Target, the CRISPR type III-B protein Cmr5 from Thermotogota: MPTSLELAQWAKKRVNINQDKGTEYKQLVKGLGAMIIQNGLLGTLLYLKAKSKPHHLAVMEDIFEFLKSKGVPNPQNLQFSEEKYLRLTSEVLEMNKWLRRYADILIESKDEGGRDDKRRRVQ

Starting minibinder, 85 residues: DDRYVVMILFRRNDDGTLTFEFIEAVPLNADGTAVFDIPDDGKPYYAEYFSIRVGDDGDDDDVFTPEQLAELKKGAKEILALISQ

Computed backbone of the complex, before any changes:
Amino acid sequence: MPTSLELAQWAKKRVNINQDKGTEYKQLVKGLGAMIIQNGLLGTLLYLKAKSKPHHLAVMEDIFEFLKSKGVPNPQNLQFSEEKYLRLTSEVLEMNKWLRRYADILIESKDEGGRDDKRRRVQ
Amino acid sequence: DDRYVVMILFRRNDDGTLTFEFIEAVPLNADGTAVFDIPDDGKPYYAEYFSIRVGDDGDDDDVFTPEQLAELKKGAKEILALISQ
């Protein structure tokens, strides 16, 4: 499990990569945690793959890149630890908190870009 | 839009691992039930369930077209390969 600082830095990088997906990506990551809680990690990944719009694929790639960092590239007979699956689900939920936070900071809403973010406060 | 329940079925192995068996979607019956055929072989299973709507408006986040539902079923093995050990 990466530290909170490492996870935050990783998530910021992912959001920067996906910044051109705009409001659709931002809205998707904001709802992702609830989706994972309701549908499970696998159900969520299947949803993203089936919808296949650019923002769905971007979030799916965020999850896959996170999972790659956990060293899980070698499936055998589609068999996996139940305990590890549940742990991975919790880790993806924790990672998504940072995606959501950075998407909120870094991605401006289209027609609502006049919210607080657009004021460009000097600090 | 018609409501469906999707089941992702796994076999529980003696060593605490899960093996993917299949994914199936069935209509939600008028009485609020969904019926799935699970193998009757005496072995323990684990299932995850979630509901979707199937209809024509694939741009609605809560609606799958029949083509999107077929993609969901086809993609299951690929995604499971990424989370399996």

The site had a nonpolar patch formed by the target's helical Leu42, Leu45, Leu46, Phe64 and Leu67. Beside it ran the target's Leu78 to Glu82, which paired backbone to backbone with the binder's second strand. The binder's helix lay across the patch, and an acidic binder loop met the target's Tyr47, Lys51 and Lys53. All structures and binding effects here were model predictions, and experiments might show otherwise.

## Variant 1: Leu72

In the binder's helix, leucine 72, which grazed the target's Leu46 and Ala50, was changed to phenylalanine. If this replacement was made, the binder was predicted to bind about equally well. The ring packed against both residues and the target's Tyr47, but binder Ile8 lost Leu46, so gain and loss may have cancelled. The starting design remained the baseline.

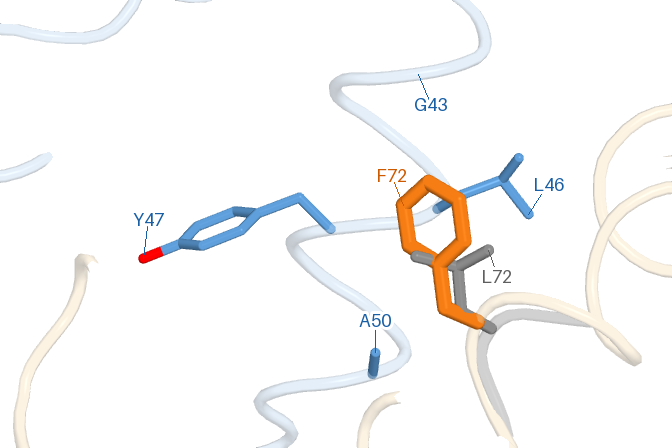
Leucine 72 to phenylalanine near the target's Leu46, Tyr47 and Ala50, with the old side chain gray, the new one orange and target residues blue. These views use one predicted model apiece and draw its polar contacts as dashes; only those that persist from model to model count as bonds in the text.

## Variant 2: Lys77

The binder's helix was altered by changing lysine 77, which rested on the target's Leu78, to phenylalanine. Its modelled grip stayed much as it was, and so did the baseline. The ring lay on the same leucine, suggesting that the lysine's hydrocarbon stem already provided enough cover.

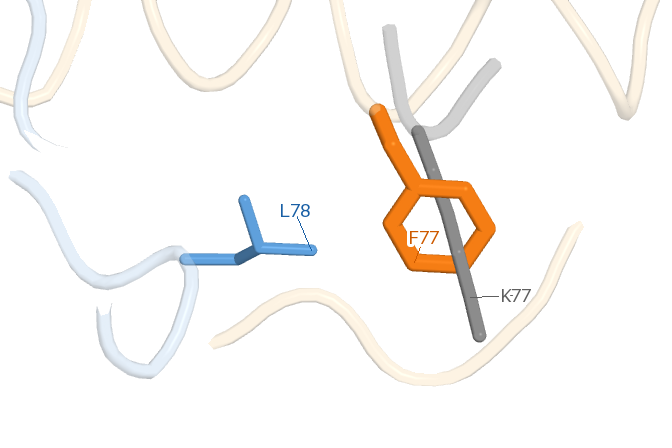
Lysine 77 to phenylalanine beside the target's Leu78.

## Variant 3: Leu18, Thr19, Val63, Leu82

The binder's leucine 18 went to phenylalanine, threonine 19 to serine, valine 63 to isoleucine and leucine 82 to isoleucine. On the target, Leu18 had paired with Phe80, Thr19 had brushed Gln79, Val63 had hydrogen-bonded to Lys51 and Leu82 had touched Phe64. Once these replacements were in the sequence, predicted affinity was essentially unchanged, and none was kept.

Ser19 bonded to the target's Gln79, and Ile82 reached its Leu67 and Pro73. However, polar links to its Glu82 and Tyr85 disappeared, perhaps offsetting those gains.

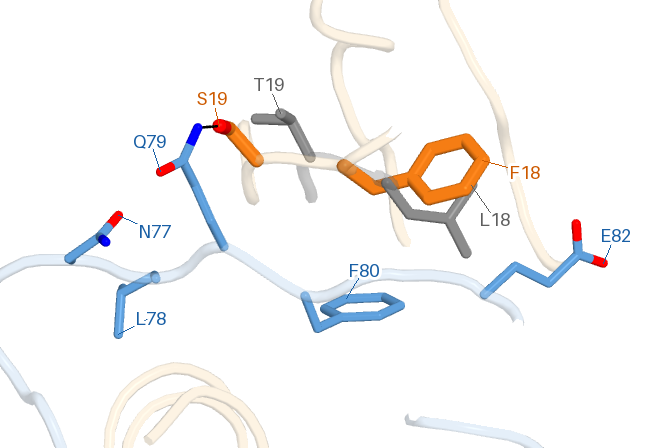
Leucine 18 to phenylalanine and threonine 19 to serine along the target's Asn77 to Phe80 and Glu82.

## Variant 4: Glu48, Phe64, Gly75, Ser84

Here the binder's glutamate 48 went to leucine, phenylalanine 64 to asparagine, glycine 75 to glutamine and serine 84 to histidine. On the target, Glu48 had bonded to Tyr85, Phe64 had covered Tyr47 and Ala50, Gly75 had skimmed Leu46 and Lys49, and Ser84 had met Pro75 and Phe80. The complex was predicted to hold far less tightly than the baseline.

No reliable binding arrangement emerged, and the variant was dropped. Removing a hydrogen-bonding group or crowding two small positions could have contributed, but the effects were inseparable.

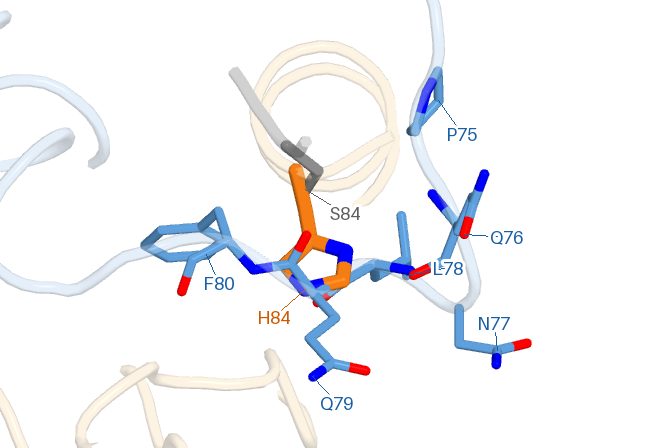
Serine 84 to histidine, overlaid on the baseline's pose beside the target's Pro75 to Phe80.

## Variant 5: Asp59

The binder's loop residue aspartate 59, salt-bridged to the target's Lys53, was changed to glutamate. With the longer acid in place, the binder was expected to bind about as well. The bridge survived and a backbone hydrogen bond to Lys53 appeared, so the loop apparently absorbed the extra length. The baseline stood.

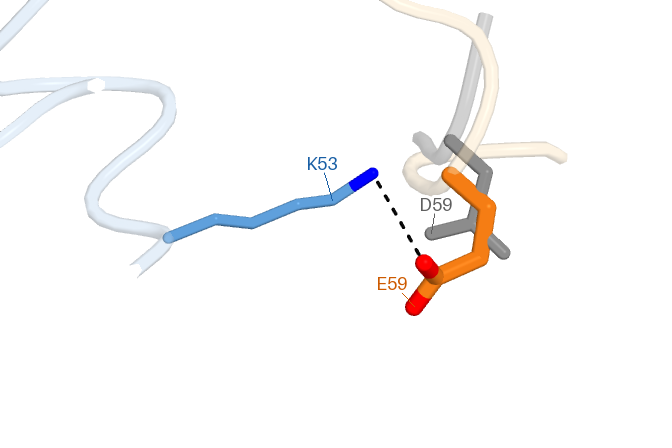
Aspartate 59 to glutamate beside the target's Lys53.

## Variant 6: Asp59

The binder was next altered by changing aspartate 59 to lysine, reversing the charge facing the target's Lys53. Its predicted grip remained about the same, leaving the baseline in place. The salt bridge vanished, although the backbone bonded to Lys53. The ion pair had probably contributed little, as is common where water screens the charges.

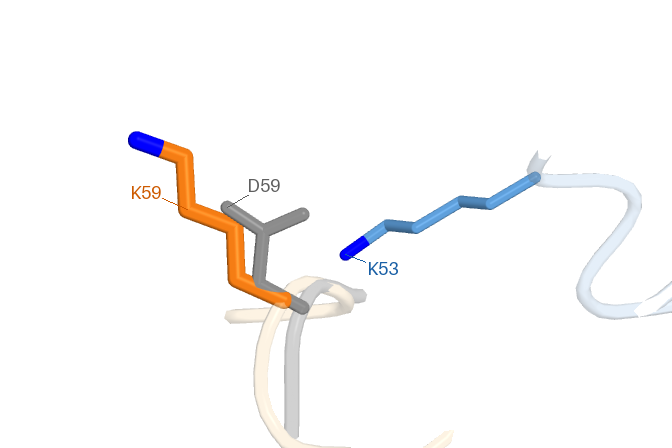
Aspartate 59 to lysine beside the target's Lys53.

## Variant 7: Leu80

In the binder's helix, leucine 80, which packed against the target's Leu42, was changed to valine. Once this replacement was present, computed affinity was higher, and the variant became the baseline.

Although smaller, valine touched the target's Leu78 and Phe80 as well as Leu42. Binder Ile79 also gained the target's Phe64, and binder Ile83 its Phe80. A shorter side chain plausibly let the helix settle more closely onto the patch.

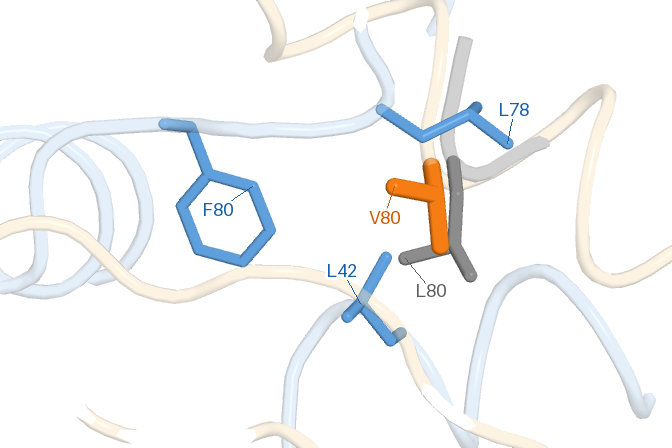
Leucine 80 to valine among the target's Leu42, Leu78 and Phe80.

## Variant 8: Phe20, Asp60, Gln68, Ala76

The binder's phenylalanine 20 went to methionine, aspartate 60 to glycine, glutamine 68 to isoleucine and alanine 76 to valine. Phe20 had paired with and packed on the target's Leu78, Asp60 had bonded to its Lys51, and the other two made only glancing contacts. The modelled complex bound less tightly than the baseline and was set aside.

Val76 gained the target's Leu46, but Met20 kept only its backbone bond, and the loop lost hydrogen bonds to the target's Tyr47 and Lys51. Either loss might have mattered.

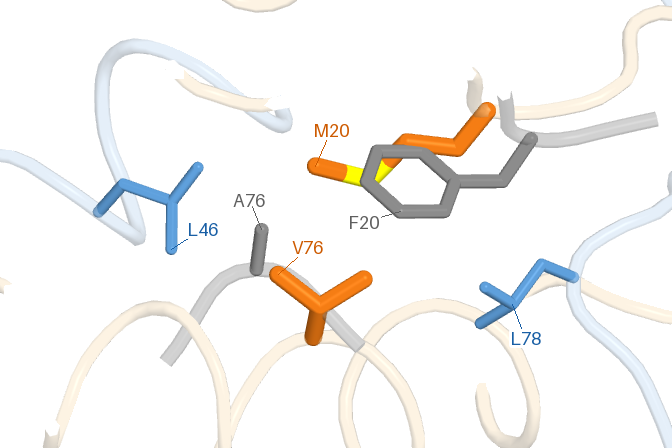
Phenylalanine 20 to methionine and alanine 76 to valine, with the target's Leu46 and Leu78.

## Variant 9: Phe10, Arg12, Gly75, Gln85

The binder's phenylalanine 10 went to proline, arginine 12 to methionine, glycine 75 to alanine and glutamine 85 to arginine. Phe10 had packed on the target's Leu42 and Phe80, Arg12 had salt-bridged its Glu82, and the others scarcely touched it. If all four replacements were made, predicted binding was far worse.

The variant found no dependable pose and was discarded. Proline, which lacks a backbone amide hydrogen and disrupts strands, was a plausible but unproven cause.

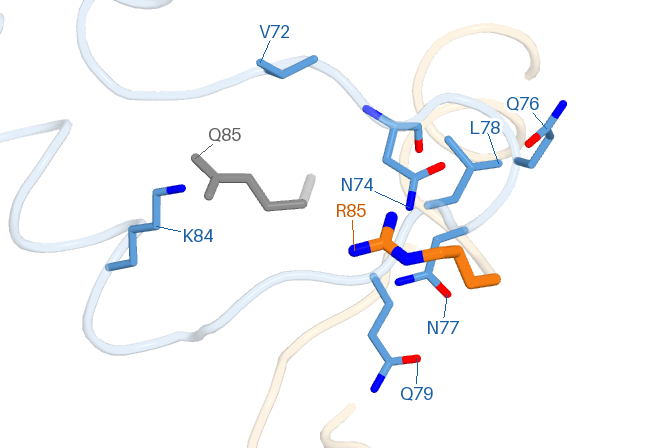
Glutamine 85 to arginine, overlaid on the baseline's pose near the target's Val72, Asn74, Gln79 and Lys84.

## Variant 10: Leu18, Tyr49, Val63, Phe64

The binder was altered by changing leucine 18 to methionine, tyrosine 49 to phenylalanine, valine 63 to methionine and phenylalanine 64 to aspartate. On the target, Leu18 had paired with Phe80, Tyr49 had grazed Gln38, Val63 had bonded to Lys51, and Phe64 had covered Tyr47, Ala50 and Lys51. The predicted grip loosened, and the baseline was retained.

Met18 preserved its contacts and Met63 reached the target's Ala50, but Asp64 made no lasting contact and the loop shed hydrogen bonds. A charge may have suited this partly nonpolar surface poorly, though it was not tested alone.

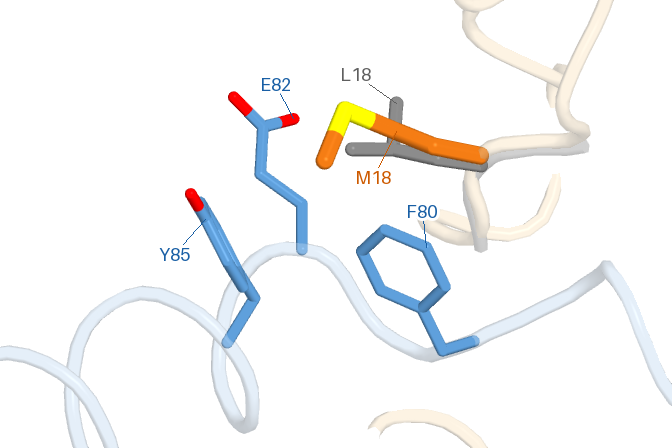
Leucine 18 to methionine near the target's Phe80, Glu82 and Tyr85.

## Variant 11: Asp60

The binder's aspartate 60, whose backbone bonded to the target's Lys51, was changed to asparagine. Once the amide was in the sequence, expected affinity was about the same, so the baseline stayed. The bond persisted, consistent with a main-chain contact that did not need the side chain's charge.

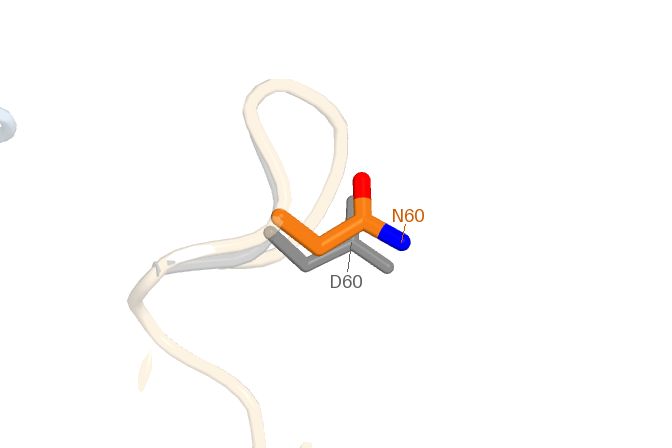
Aspartate 60 to asparagine, with no target residue near enough to be drawn.

## Variant 12: Leu18, Phe50, Ala81, Ile83

The binder's leucine 18 went to phenylalanine, phenylalanine 50 to alanine, alanine 81 to serine and isoleucine 83 to phenylalanine. On the target, Leu18 had touched Phe80 and Glu82, Phe50 had covered Asn39 and Gly43, Ala81 had met Pro75, and Ile83 had packed on Leu42, Phe80 and Tyr85. The complex was predicted to bind more tightly than the baseline, and all four replacements were carried forward.

Phe83 added the target's Leu41 and Leu67, while Phe18 kept the old contacts and Ala50 and Ser81 had little or none. Two salt bridges were lost. Fuller nonpolar packing at position 83 was an attractive explanation, but no variant isolated it.

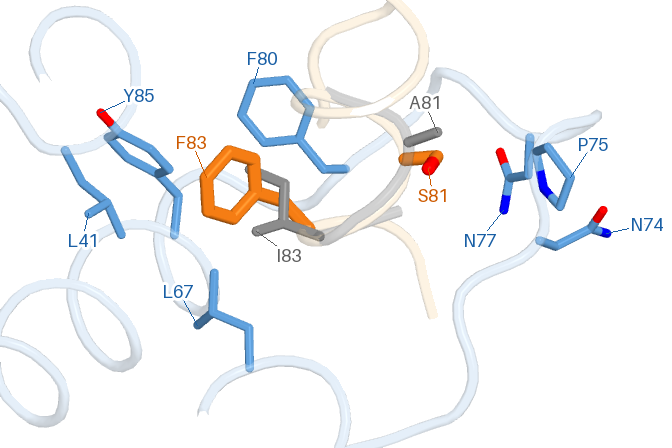
Isoleucine 83 to phenylalanine and alanine 81 to serine among the target's Leu41, Leu67, Pro75, Phe80 and Tyr85.

## Variant 13: Phe10

In the binder's first strand, phenylalanine 10, lying on the target's Leu42 and Phe80, was changed to isoleucine. If this single replacement was made, the binder was predicted to bind far worse. No convincing pose remained, and the baseline was kept. Because isoleucine is nonpolar and favors strands, the ring's shape and reach were probably what mattered.

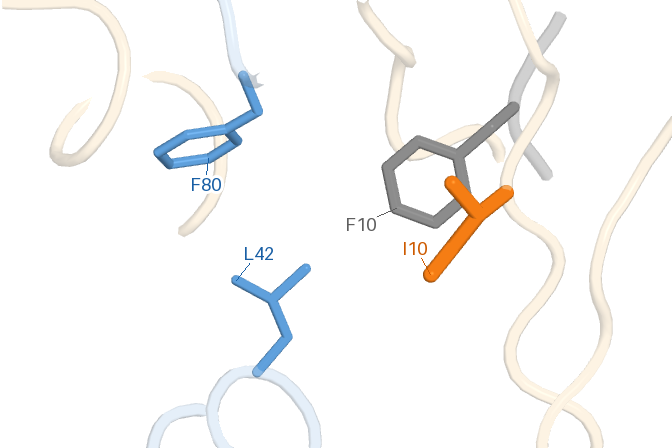
Phenylalanine 10 to isoleucine beside the target's Leu42 and Phe80.

## Variant 14: Ile79

The binder's helix was altered by changing isoleucine 79, which touched the target's Leu42, Leu45, Leu46 and Phe64, to valine. Its computed grip loosened, and the replacement was not kept. Valine held the leucines but no longer reached the target's Phe64. The missing carbon probably left a gap, for which a restored salt bridge between binder Glu78 and the target's Lys49 did not compensate.

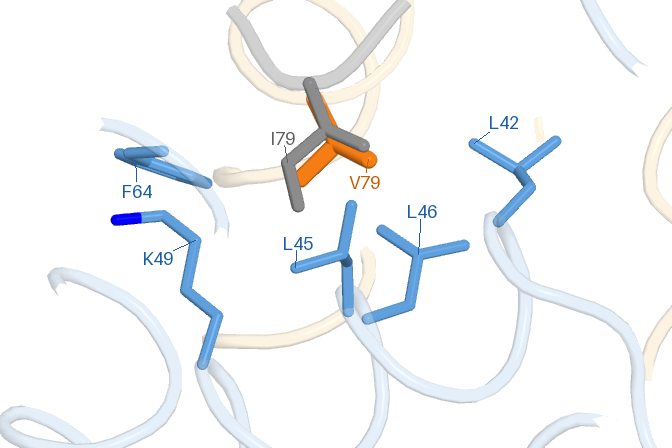
Isoleucine 79 to valine among the target's Leu42, Leu45, Leu46, Lys49 and Phe64.

## Variant 15: Phe10, Asp59, Phe64, Phe83

The binder's phenylalanine 10 went to tryptophan, aspartate 59 to threonine, phenylalanine 64 to alanine and phenylalanine 83 to alanine. Phe10 and Phe83 had shared the target's Leu42 and Phe80, Asp59 had bridged to its Lys53, and Phe64 had covered its Tyr47 to Lys51 region. Once these replacements were in, predicted affinity was far lower.

The variant could not be placed with confidence and was dropped. Tryptophan may have been too bulky, or the alanines too small to maintain packing.

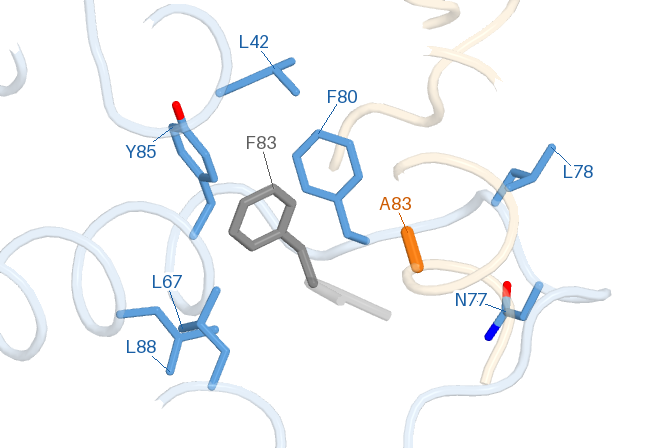
Phenylalanine 83 to alanine, overlaid on the baseline's pose among the target's Leu42, Leu67, Phe80, Tyr85 and Leu88.

## Variant 16: Phe64

The binder's loop residue phenylalanine 64, resting on the target's Tyr47, Ala50 and Lys51, was changed to valine. The modelled complex bound more tightly than the baseline, and the replacement was adopted.

Valine kept the target's Ala50 and Lys51, although two loop hydrogen bonds to Lys51 were lost. Elsewhere, binder Arg12 regained the target's Glu82, and binder Glu48 bonded to the backbone of its Leu42. A compact nonpolar group perhaps let the binder reseat itself. Asparagine, aspartate and alanine had fared poorly here, but only alongside other replacements.

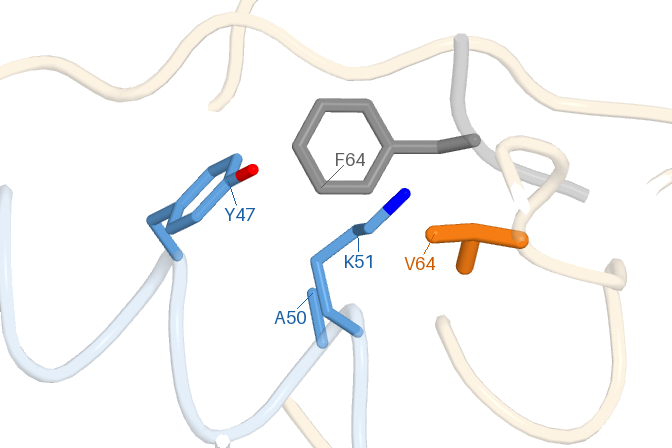
Phenylalanine 64 to valine beside the target's Tyr47, Ala50 and Lys51.

## The resulting design

Variant 16 was the best overall, with a confidently modelled interface and far better predicted binding than the start: DDRYVVMILFRRNDDGTFTFEFIEAVPLNADGTAVFDIPDDGKPYYAEYASIRVGDDGDDDDVVTPEQLAELKKGAKEIVSLFSQ

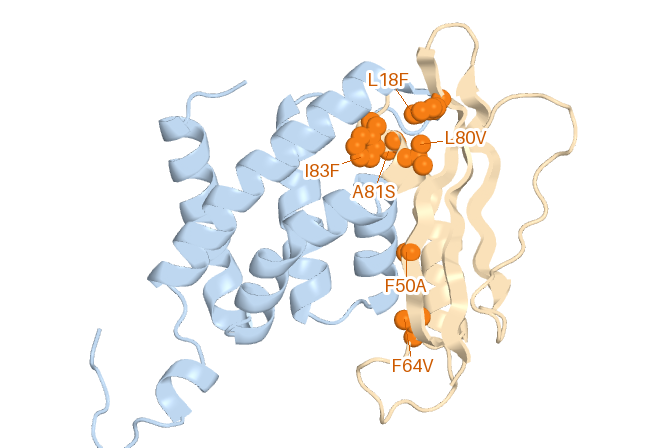
The whole final complex, with the target pale blue, the binder pale orange and side chains differing from the start as orange spheres.

The predictions favored closely fitted nonpolar side chains against the target's Leu42, Leu45, Leu46, Phe64 and Phe80. In the binder, this meant phenylalanine at 10, the reach of isoleucine at 79, and compact valine at 80. Phenylalanine at 83 packed extensively, although its separate contribution was unknown. Valine was also preferred at 64, against the target's Ala50 and Lys51. The binder's Gly16, Phe18 and Phe20 maintained backbone pairing with the target's Glu82, Phe80 and Leu78, while binder Glu48 bonded to the target's Tyr85 and the backbone of its Leu42 and Gly43.

Extra aromatic bulk at binder positions 72 and 77, and charge changes at 59 and 60, brought no predicted benefit. The predictions argued against replacing the ring at 10 or shortening the side chain at 79 and, less certainly, against polar residues at 64 or alanine at 83.